A nanobody against a bacterial DUF86 domain-containing protein

The surface covered by this nanobody lay on a bacterial DUF86 domain-containing protein and had two parts. A helical face, mixing leucines with polar side chains, met mainly the binder's first two binding loops, CDR1 and CDR2. Beside it, an acidic target loop ran along CDR3. All structures here were predicted, and every binding outcome was inferred from them without measurement.

Target sequence: MLRDSATLLDMLKAARLAVEFREGMDKGAFLNDPKTQSAILHQLLVLGEAAKRLSQEFREQHQKILWKKITGMRDKLIHEYDNVDLDEVWKTARSDIPRLIKQLEPLAPSKEENEP

Starting nanobody: ELQLVESGGGLVQAGGSLTVSCAASGRTSDILYMGWSRQAPGKERELVAGIFRDGNTYYADTVKGRFTISRDNAKNTLYLQMNSLKPEDTAMYYCAALLFETPTRLSHYWGQGTQVTVSG

The two are predicted to dock like this:
Amino acid sequence: MLRDSATLLDMLKAARLAVEFREGMDKGAFLNDPKTQSAILHQLLVLGEAAKRLSQEFREQHQKILWKKITGMRDKLIHEYDNVDLDEVWKTARSDIPRLIKQLEPLAPSKEENEP
Amino acid sequence: ELQLVESGGGLVQAGGSLTVSCAASGRTSDILYMGWSRQAPGKERELVAGIFRDGNTYYADTVKGRFTISRDNAKNTLYLQMNSLKPEDTAMYYCAALLFETPTRLSHYWGQGTQVTVSG
Repeated sequence: MLRDSATLLDMLKAARLAVEFREGMDKGAFLNDPKTQSAILHQLLVLGEAAKRLSQEFREQHQKILWKKITGMRDKLIHEYDNVDLDEVWKTARSDIPRLIKQLEPLAPSKEENEP
Repeated sequence: ELQLVESGGGLVQAGGSLTVSCAASGRTSDILYMGWSRQAPGKERELVAGIFRDGNTYYADTVKGRFTISRDNAKNTLYLQMNSLKPEDTAMYYCAALLFETPTRLSHYWGQGTQVTVSG
């Protein structure tokens, strides 16, 4: 669907920025850098919000992707009962997001990405 | 403690404009993020717009180009300017903040909400 294709591009953009922002840092540097923490949290929020906009049909067709895990960080940012744990944010940006990018890239439209 | 008080809600005609405000008091220097969420009857609460300490902003796709978030640091007040309002924007609008409770843990604070109703 055209709407899902645009949403996938939004997800990839946010995911790539999150990886870019942590690039070259170790965990200690991240935990001492509120500016980088803020930037990564912003992109994880954008990513999770975009994932919730995907059609149910699209998510059912791609069940290898762990949609609940992707939206979980967004839920923690939104729900009053959840704390945001920067150790978990670091793990997400270091491990989960690079994996997600590899899963999403084959699904995104090549014409709209303008990739070689 | 941080306290958040929303104001400025009301009834407005479709196509109209409204500004809602959120006054923050208490531990305002520890805030990493402030934002607006909304909840319509029978719907899940959704994020509308947010502003991070470094000035980066986020807008939901449903409000991009129509809503503008801003923050007055001198007054510790968050604003949401809502233009070109639609009946679908009808909701309770909640102000939210994430604060550092420890160096690695952030906690949420929420206001009580202000009602925005768009008729037409």

Initially, binder Phe52 and Tyr58 rested on the helix bearing target His42 and Leu45, while binder Thr104 and Leu106 paired their backbones with target Leu86 and Val84. Each mutant was made from the working design, the best nanobody so far, and compared with it.

The CDR3 change p.Pro103Ile reduced predicted binding. Proline had only grazed target Leu86, yet the mutant could not be placed reliably on the target. So faint a contact hardly explained the result; proline's constrained backbone may have helped shape the loop.

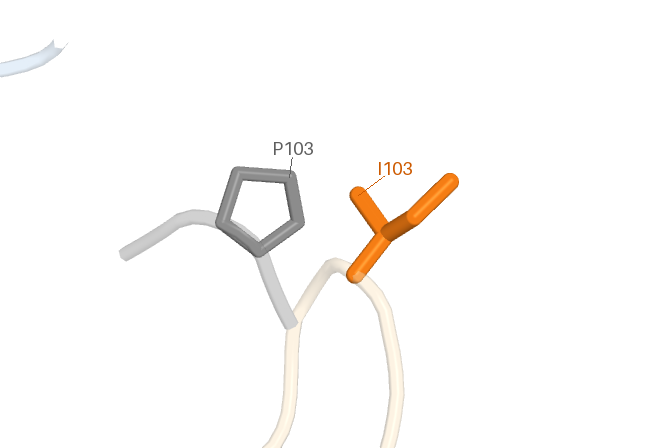
The p.Pro103Ile change overlaid on the earlier pose, with the old side chain gray and the new orange; target residues, blue in close-ups, were too distant to draw. The close-ups each come from a single predicted structure, whose polar contacts are dashed; the text follows the consensus of the predictions, so the two can differ.

The mutant p.His108Lys, also in CDR3, was less likely to bind, by the model. Histidine had hydrogen-bonded to the backbone of target Leu77, His79 and Asp82 and rested against Leu77 and Glu80. Lysine yielded no dependable complex. Despite the acidic surroundings, a flexible positive charge apparently could not replace those directed bonds.

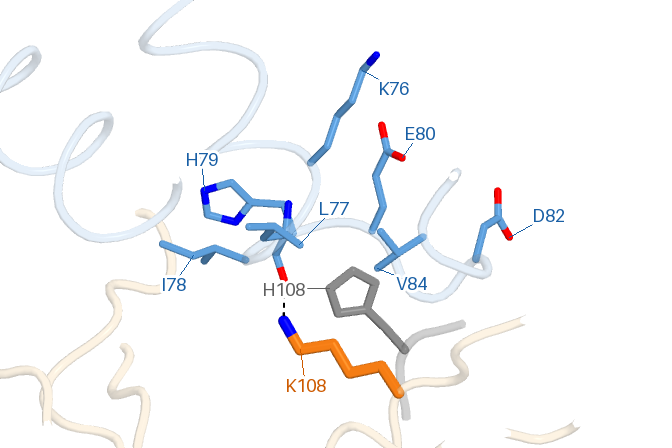
The p.His108Lys change among target Leu77, His79, Glu80 and Asp82.

In the same loop, p.Thr104Ile was predicted to destabilize the complex severely. Threonine had touched target Leu31 while its backbone bonded to Leu86, and with isoleucine the binding mode became uncertain. A larger side chain without a hydroxyl may have disturbed that backbone pairing.

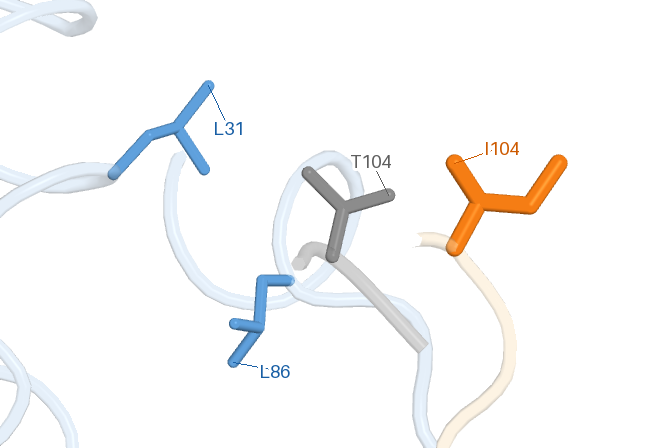
The p.Thr104Ile change overlaid on the earlier pose, beside target Leu31 and Leu86.

Together, p.Tyr58Val in CDR2 and p.Phe100Trp in CDR3 were expected to hurt. Tyrosine had lain against target Leu45 and Glu49, and phenylalanine against Pro34; the mutant had no trustworthy placement. Valine may have been too short or tryptophan too bulky, but their effects could not be separated.

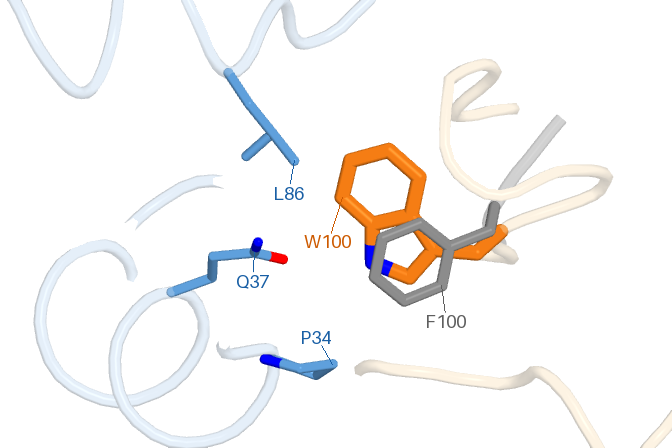
The p.Phe100Trp change overlaid on the earlier pose, near target Pro34, Gln37 and Leu86.

The CDR2 change p.Thr57Ile improved predicted binding and entered the working design. A backbone hydrogen bond to target His42 gave way to a glancing contact, but nearby binder Arg53 now met target Pro34, and binder Asp54 engaged target Ser38 and the backbone of Ala39. Binder Arg105 lost its salt bridge to target Asp85, and binder His108 its packing against target Glu80. The benefit was probably indirect, through a reseating of CDR2.

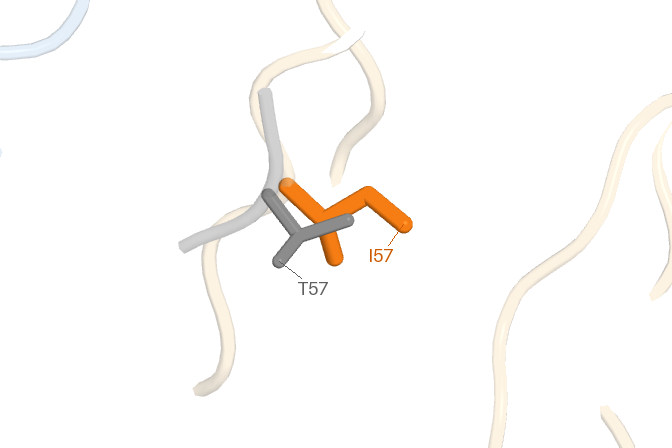
The p.Thr57Ile change, with no target residue near enough to draw.

With p.Tyr58Asn and p.Arg105His, predicted binding was greatly reduced. Tyrosine had covered target Leu45 and hydrogen-bonded to Glu49, while arginine had leaned on target Asn83. No reliable arrangement remained. Small, polar asparagine would be a poor substitute for a ring over leucine, although the histidine may also have contributed.

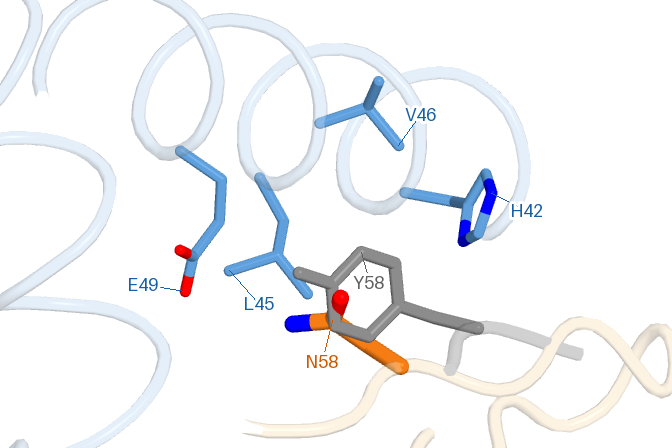
The p.Tyr58Asn change facing target His42, Leu45, Val46 and Glu49.

The mutant carrying p.Arg53Gly and p.Tyr58Met was far less likely to bind, by the model. Binder Arg53 had touched target Pro34 and made a backbone hydrogen bond to Ser38, with the tyrosine farther along the same helix. The new complex was too uncertain to read. Glycine may have loosened CDR2, or methionine, though hydrophobic, may have lacked the necessary flat shape.

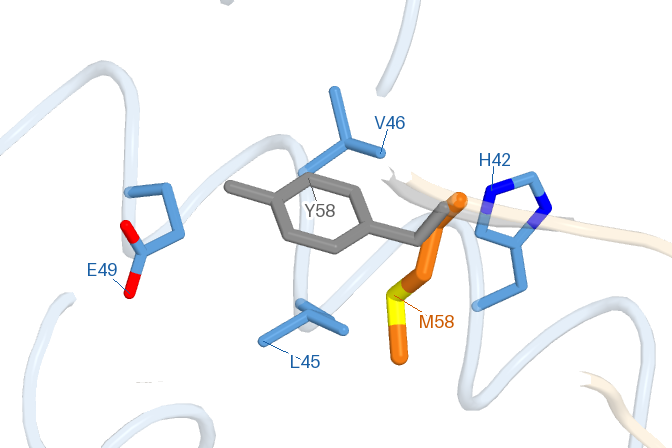
The p.Tyr58Met change overlaid on the earlier pose, with target His42, Leu45, Val46 and Glu49.

The CDR3 pair p.Arg105Tyr and p.Ser107Phe was expected to hurt badly. Both original residues had engaged target Asn83, arginine by packing and serine by a hydrogen bond, and the mutant found no convincing position. Two rings may have crowded this polar loop, though neither was tested alone.

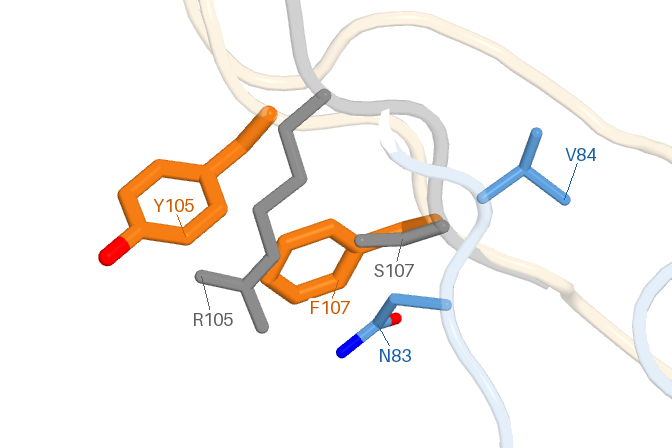
The p.Arg105Tyr and p.Ser107Phe changes overlaid on the earlier pose, by target Asn83 and Val84.

Combining p.Arg53Gly with p.Tyr58Phe left predicted binding essentially unchanged, and the pair was not kept. Glycine only brushed target Ser38, against which binder Phe52 no longer packed. The new phenylalanine still covered target Leu45 and Glu49, without the hydrogen bond. This mutant differed from the methionine version only at position 58, which suggested that the aromatic ring mattered there and the hydroxyl much less.

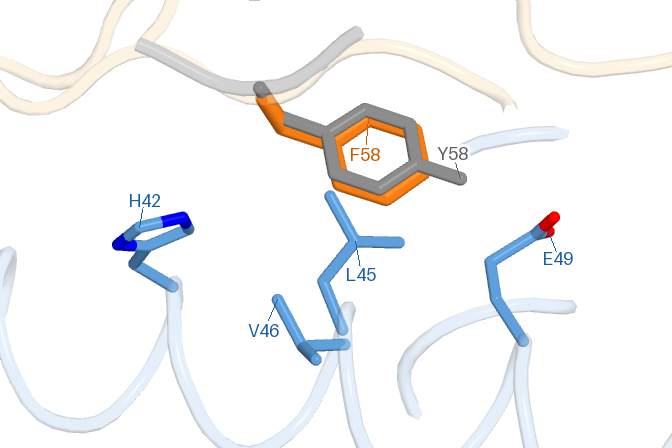
The p.Tyr58Phe change beside target His42, Leu45, Val46 and Glu49.

The change p.Phe100Tyr was predicted to stabilize the complex and was carried forward. Phenylalanine had sat against target Pro34 and Leu86, whereas tyrosine hydrogen-bonded to Gln37. Binder Leu32 also reached target Leu41, while binder Phe52 and Arg53 lost their packing against target Ser38 and Pro34, respectively. Giving the glutamine amide a polar partner plausibly outweighed those losses.

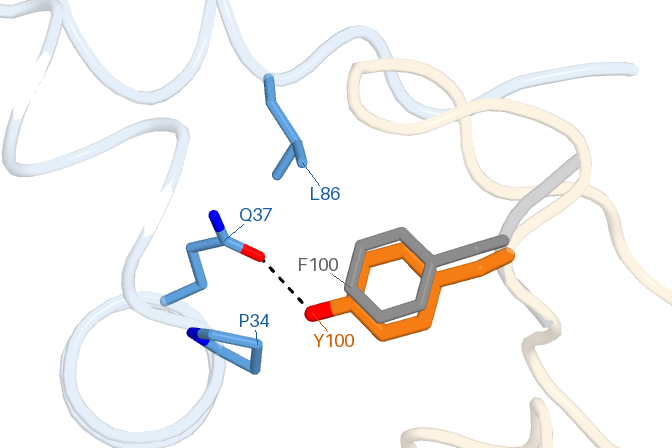
The p.Phe100Tyr change among target Pro34, Gln37 and Leu86.

The mutant with p.Leu32Phe in CDR1 and p.His108Asn in CDR3 was more likely to bind, by the model, and became the working design. Phenylalanine kept leucine's contacts with target Ser38 and Leu41 and extended to Gln37. Histidine had bonded to the backbone of target Lys76 and Leu77, whereas asparagine merely skimmed His79, Glu80 and Asp82. Broader coverage of the helix offered one explanation, but the gain could be assigned only to the pair.

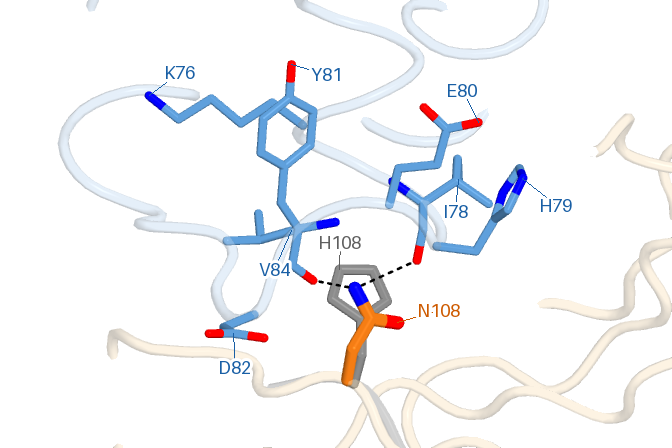
The p.His108Asn change near target Lys76, His79, Glu80 and Asp82.

The change p.Thr104Ser was expected to make little difference and was not adopted. Serine gave up the packing against target Leu31 but preserved the backbone bond to Leu86. Binder Leu106 gained contact with that same Leu86, and binder Arg105 left target Asn83. Set beside the isoleucine result, this suggested that position 104 suited a small hydroxyl-bearing residue compatible with backbone pairing.

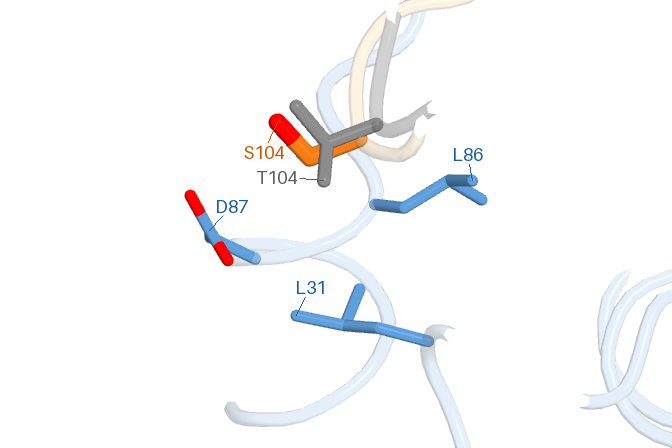
The p.Thr104Ser change with target Leu31, Leu86 and Asp87.

Predicted binding stayed about level with p.Phe32Asn and p.Ser107Thr, so the working design stood. Asparagine retained only target Ser38 from the ring's footprint, while threonine kept the hydrogen bond to target Asn83 and added contact with Tyr81. Hydrogen bonds between CDR2 and target Ser38 also rearranged. Gains may have offset losses, or the ring at position 32 may have been dispensable.

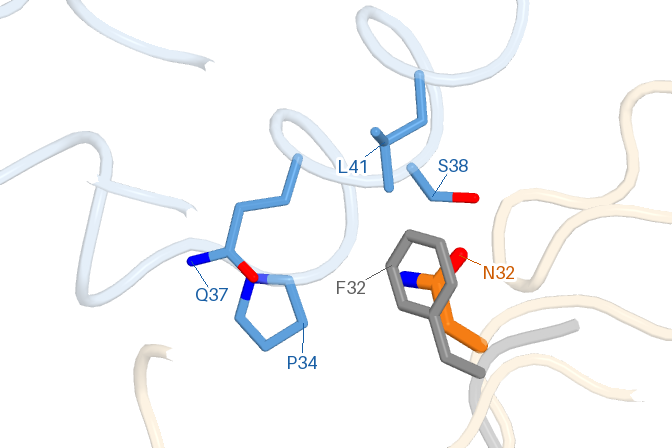
The p.Phe32Asn change facing target Pro34, Gln37, Ser38 and Leu41.

The change p.Asn108Phe was predicted to destabilize the complex. Asparagine's light contacts with the acidic loop were replaced by packing against target Lys76 and Leu77. With lysine also disfavored, this site seemed to prefer a compact polar group able to bond to the target backbone.

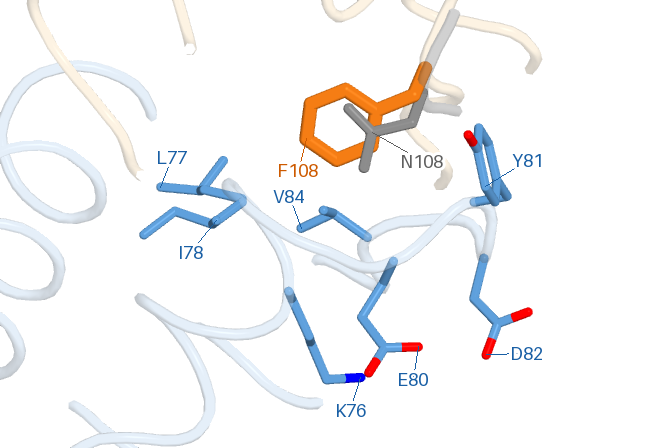
The p.Asn108Phe change among target Lys76, Leu77, Glu80 and Asp82.

The mutant p.Tyr100Arg was about as likely to bind, by the model, and was set aside. Arginine preserved the hydrogen bond to target Gln37, amid small contact shifts elsewhere. That such different side chains fared alike suggested that reaching the glutamine with a polar group counted for more than aromaticity.

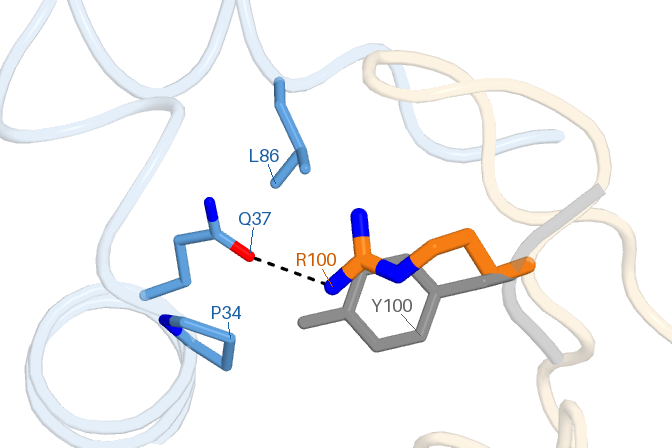
The p.Tyr100Arg change near target Pro34, Gln37 and Leu86.

Together, p.Leu106Tyr and p.Ser107His sharply reduced predicted binding. The backbone pairing with target Val84 and the hydrogen bond to Asn83 both survived, and packing even increased. The new tyrosine bonded to target Gln37, while binder Tyr100 lost that partner. The contacts did not explain so large a penalty, though competition for the glutamine or crowding may have contributed.

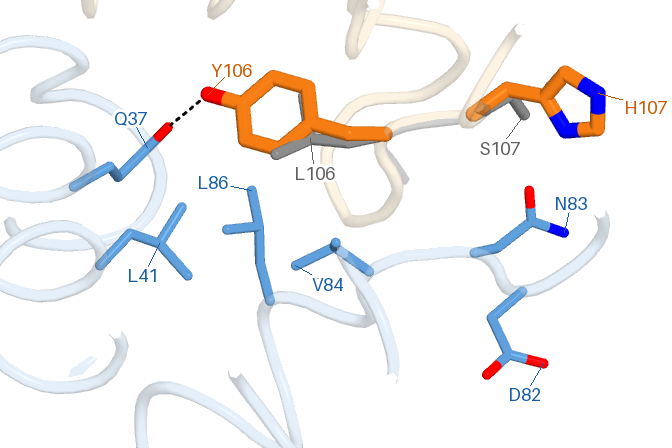
The p.Leu106Tyr and p.Ser107His changes with target Gln37, Asn83, Val84 and Leu86.

The CDR2 changes p.Arg53Glu and p.Tyr58Ser were expected to hurt greatly. Glutamate, like the arginine before it, made only marginal contact. Serine just reached target His42, abandoning tyrosine's hold on Leu45, Val46 and Glu49, and contacts with target Ser38 and Asn83 were lost elsewhere. This again fitted a need for a ring at position 58, although the charge reversal could have shared the blame.

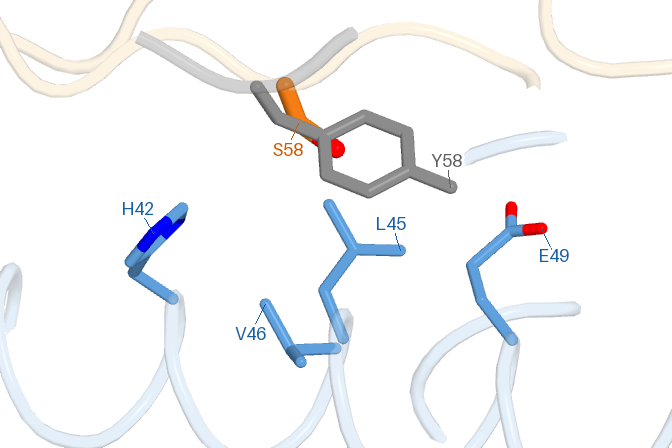
The p.Tyr58Ser change opposite target His42, Leu45, Val46 and Glu49.

The CDR2 changes p.Asp54Gly and p.Asn56Ile were expected to help, and both were kept. Glycine surrendered aspartate's hydrogen bond and packing with target Ser38. Where asparagine had met only target His42, isoleucine spread across Ser38, Ala39 and His42. Binder Phe52 regained its packing against that serine, and binder Arg53 its backbone bond to it. Glycine may have let the loop settle as isoleucine covered the helix, but neither change was isolated.

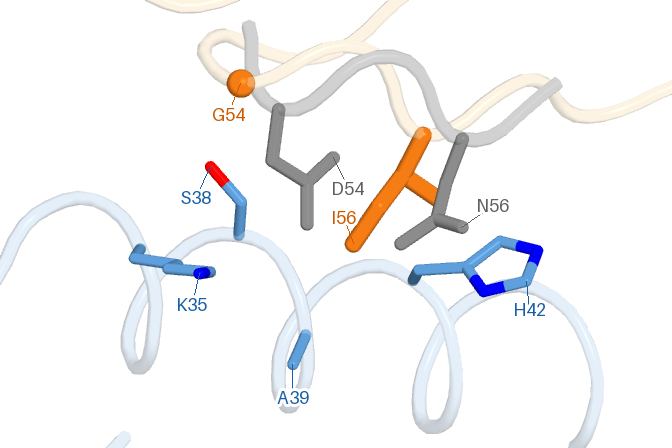
The p.Asn56Ile and p.Asp54Gly changes beside target Lys35, Ser38, Ala39 and His42.

With p.Phe52Tyr, predicted binding was reduced. The ring still met target Ser38 and His42 but lost Leu41 and Leu45. Binder Arg53 and Asn108 lost hydrogen bonds, and binder Tyr58 slipped off target Val46. The added hydroxyl was probably ill suited to the leucine patch and displaced the ring.

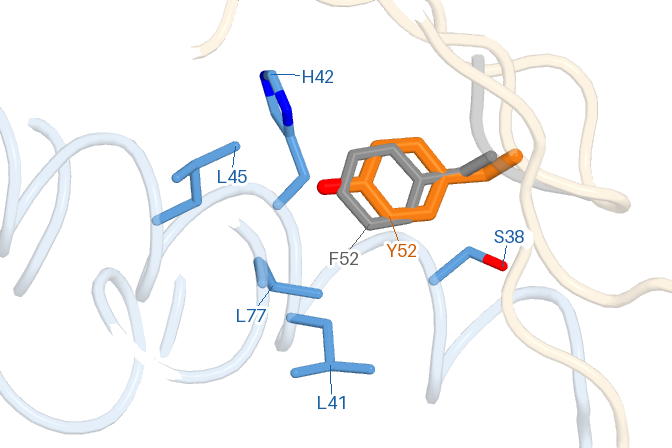
The p.Phe52Tyr change among target Ser38, Leu41, His42 and Leu45.

The best design overall carried p.Leu32Phe, p.Asp54Gly, p.Asn56Ile, p.Thr57Ile, p.Phe100Tyr and p.His108Asn. Its interface was modelled with confidence, and its predicted binding was much improved over the start.

Final nanobody: ELQLVESGGGLVQAGGSLTVSCAASGRTSDIFYMGWSRQAPGKERELVAGIFRGGIIYYADTVKGRFTISRDNAKNTLYLQMNSLKPEDTAMYYCAALLYETPTRLSNYWGQGTQVTVSG

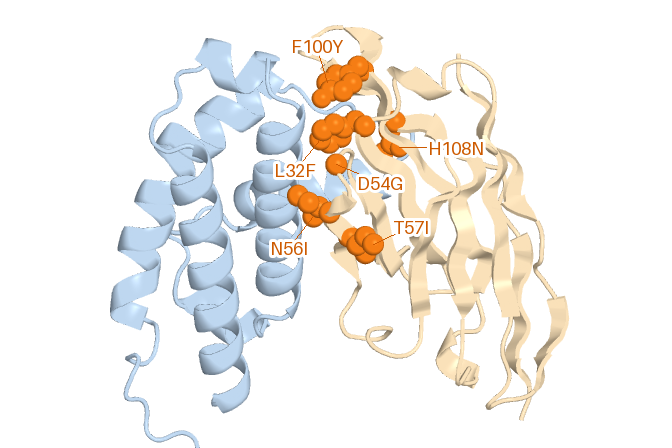
The whole final complex, with the target pale blue, the binder pale orange and side chains that differ from the start as orange spheres.

On the helical face, the predictions favored broad nonpolar coverage: binder Phe52 over target Leu41 and Leu45, and tyrosine or phenylalanine at binder position 58. Binder Ile57 was favored on its own, Ile56 together with Gly54, and Phe32 together with Asn108. Position 100 did best with a hydrogen-bonding partner for target Gln37. The binder's framework added contacts that were never varied, including Leu47 and Trp110 around target Ile78 and a salt bridge from binder Asp61 to target Arg53.

Along the acidic loop, the predictions favored preserving the backbone pairing of binder Thr104 and Leu106, with serine or threonine at positions 104 and 107 and proline at 103. Position 108 suited histidine or asparagine, the latter bonding to the backbone of target Lys76 and His79 in the final design. The predictions argued against a hydroxyl on the ring at binder position 52, isoleucine at 103 or 104, and lysine or phenylalanine at 108. On the evidence of paired changes, they also disfavored removing the ring at 58 or introducing rings across 105 to 107.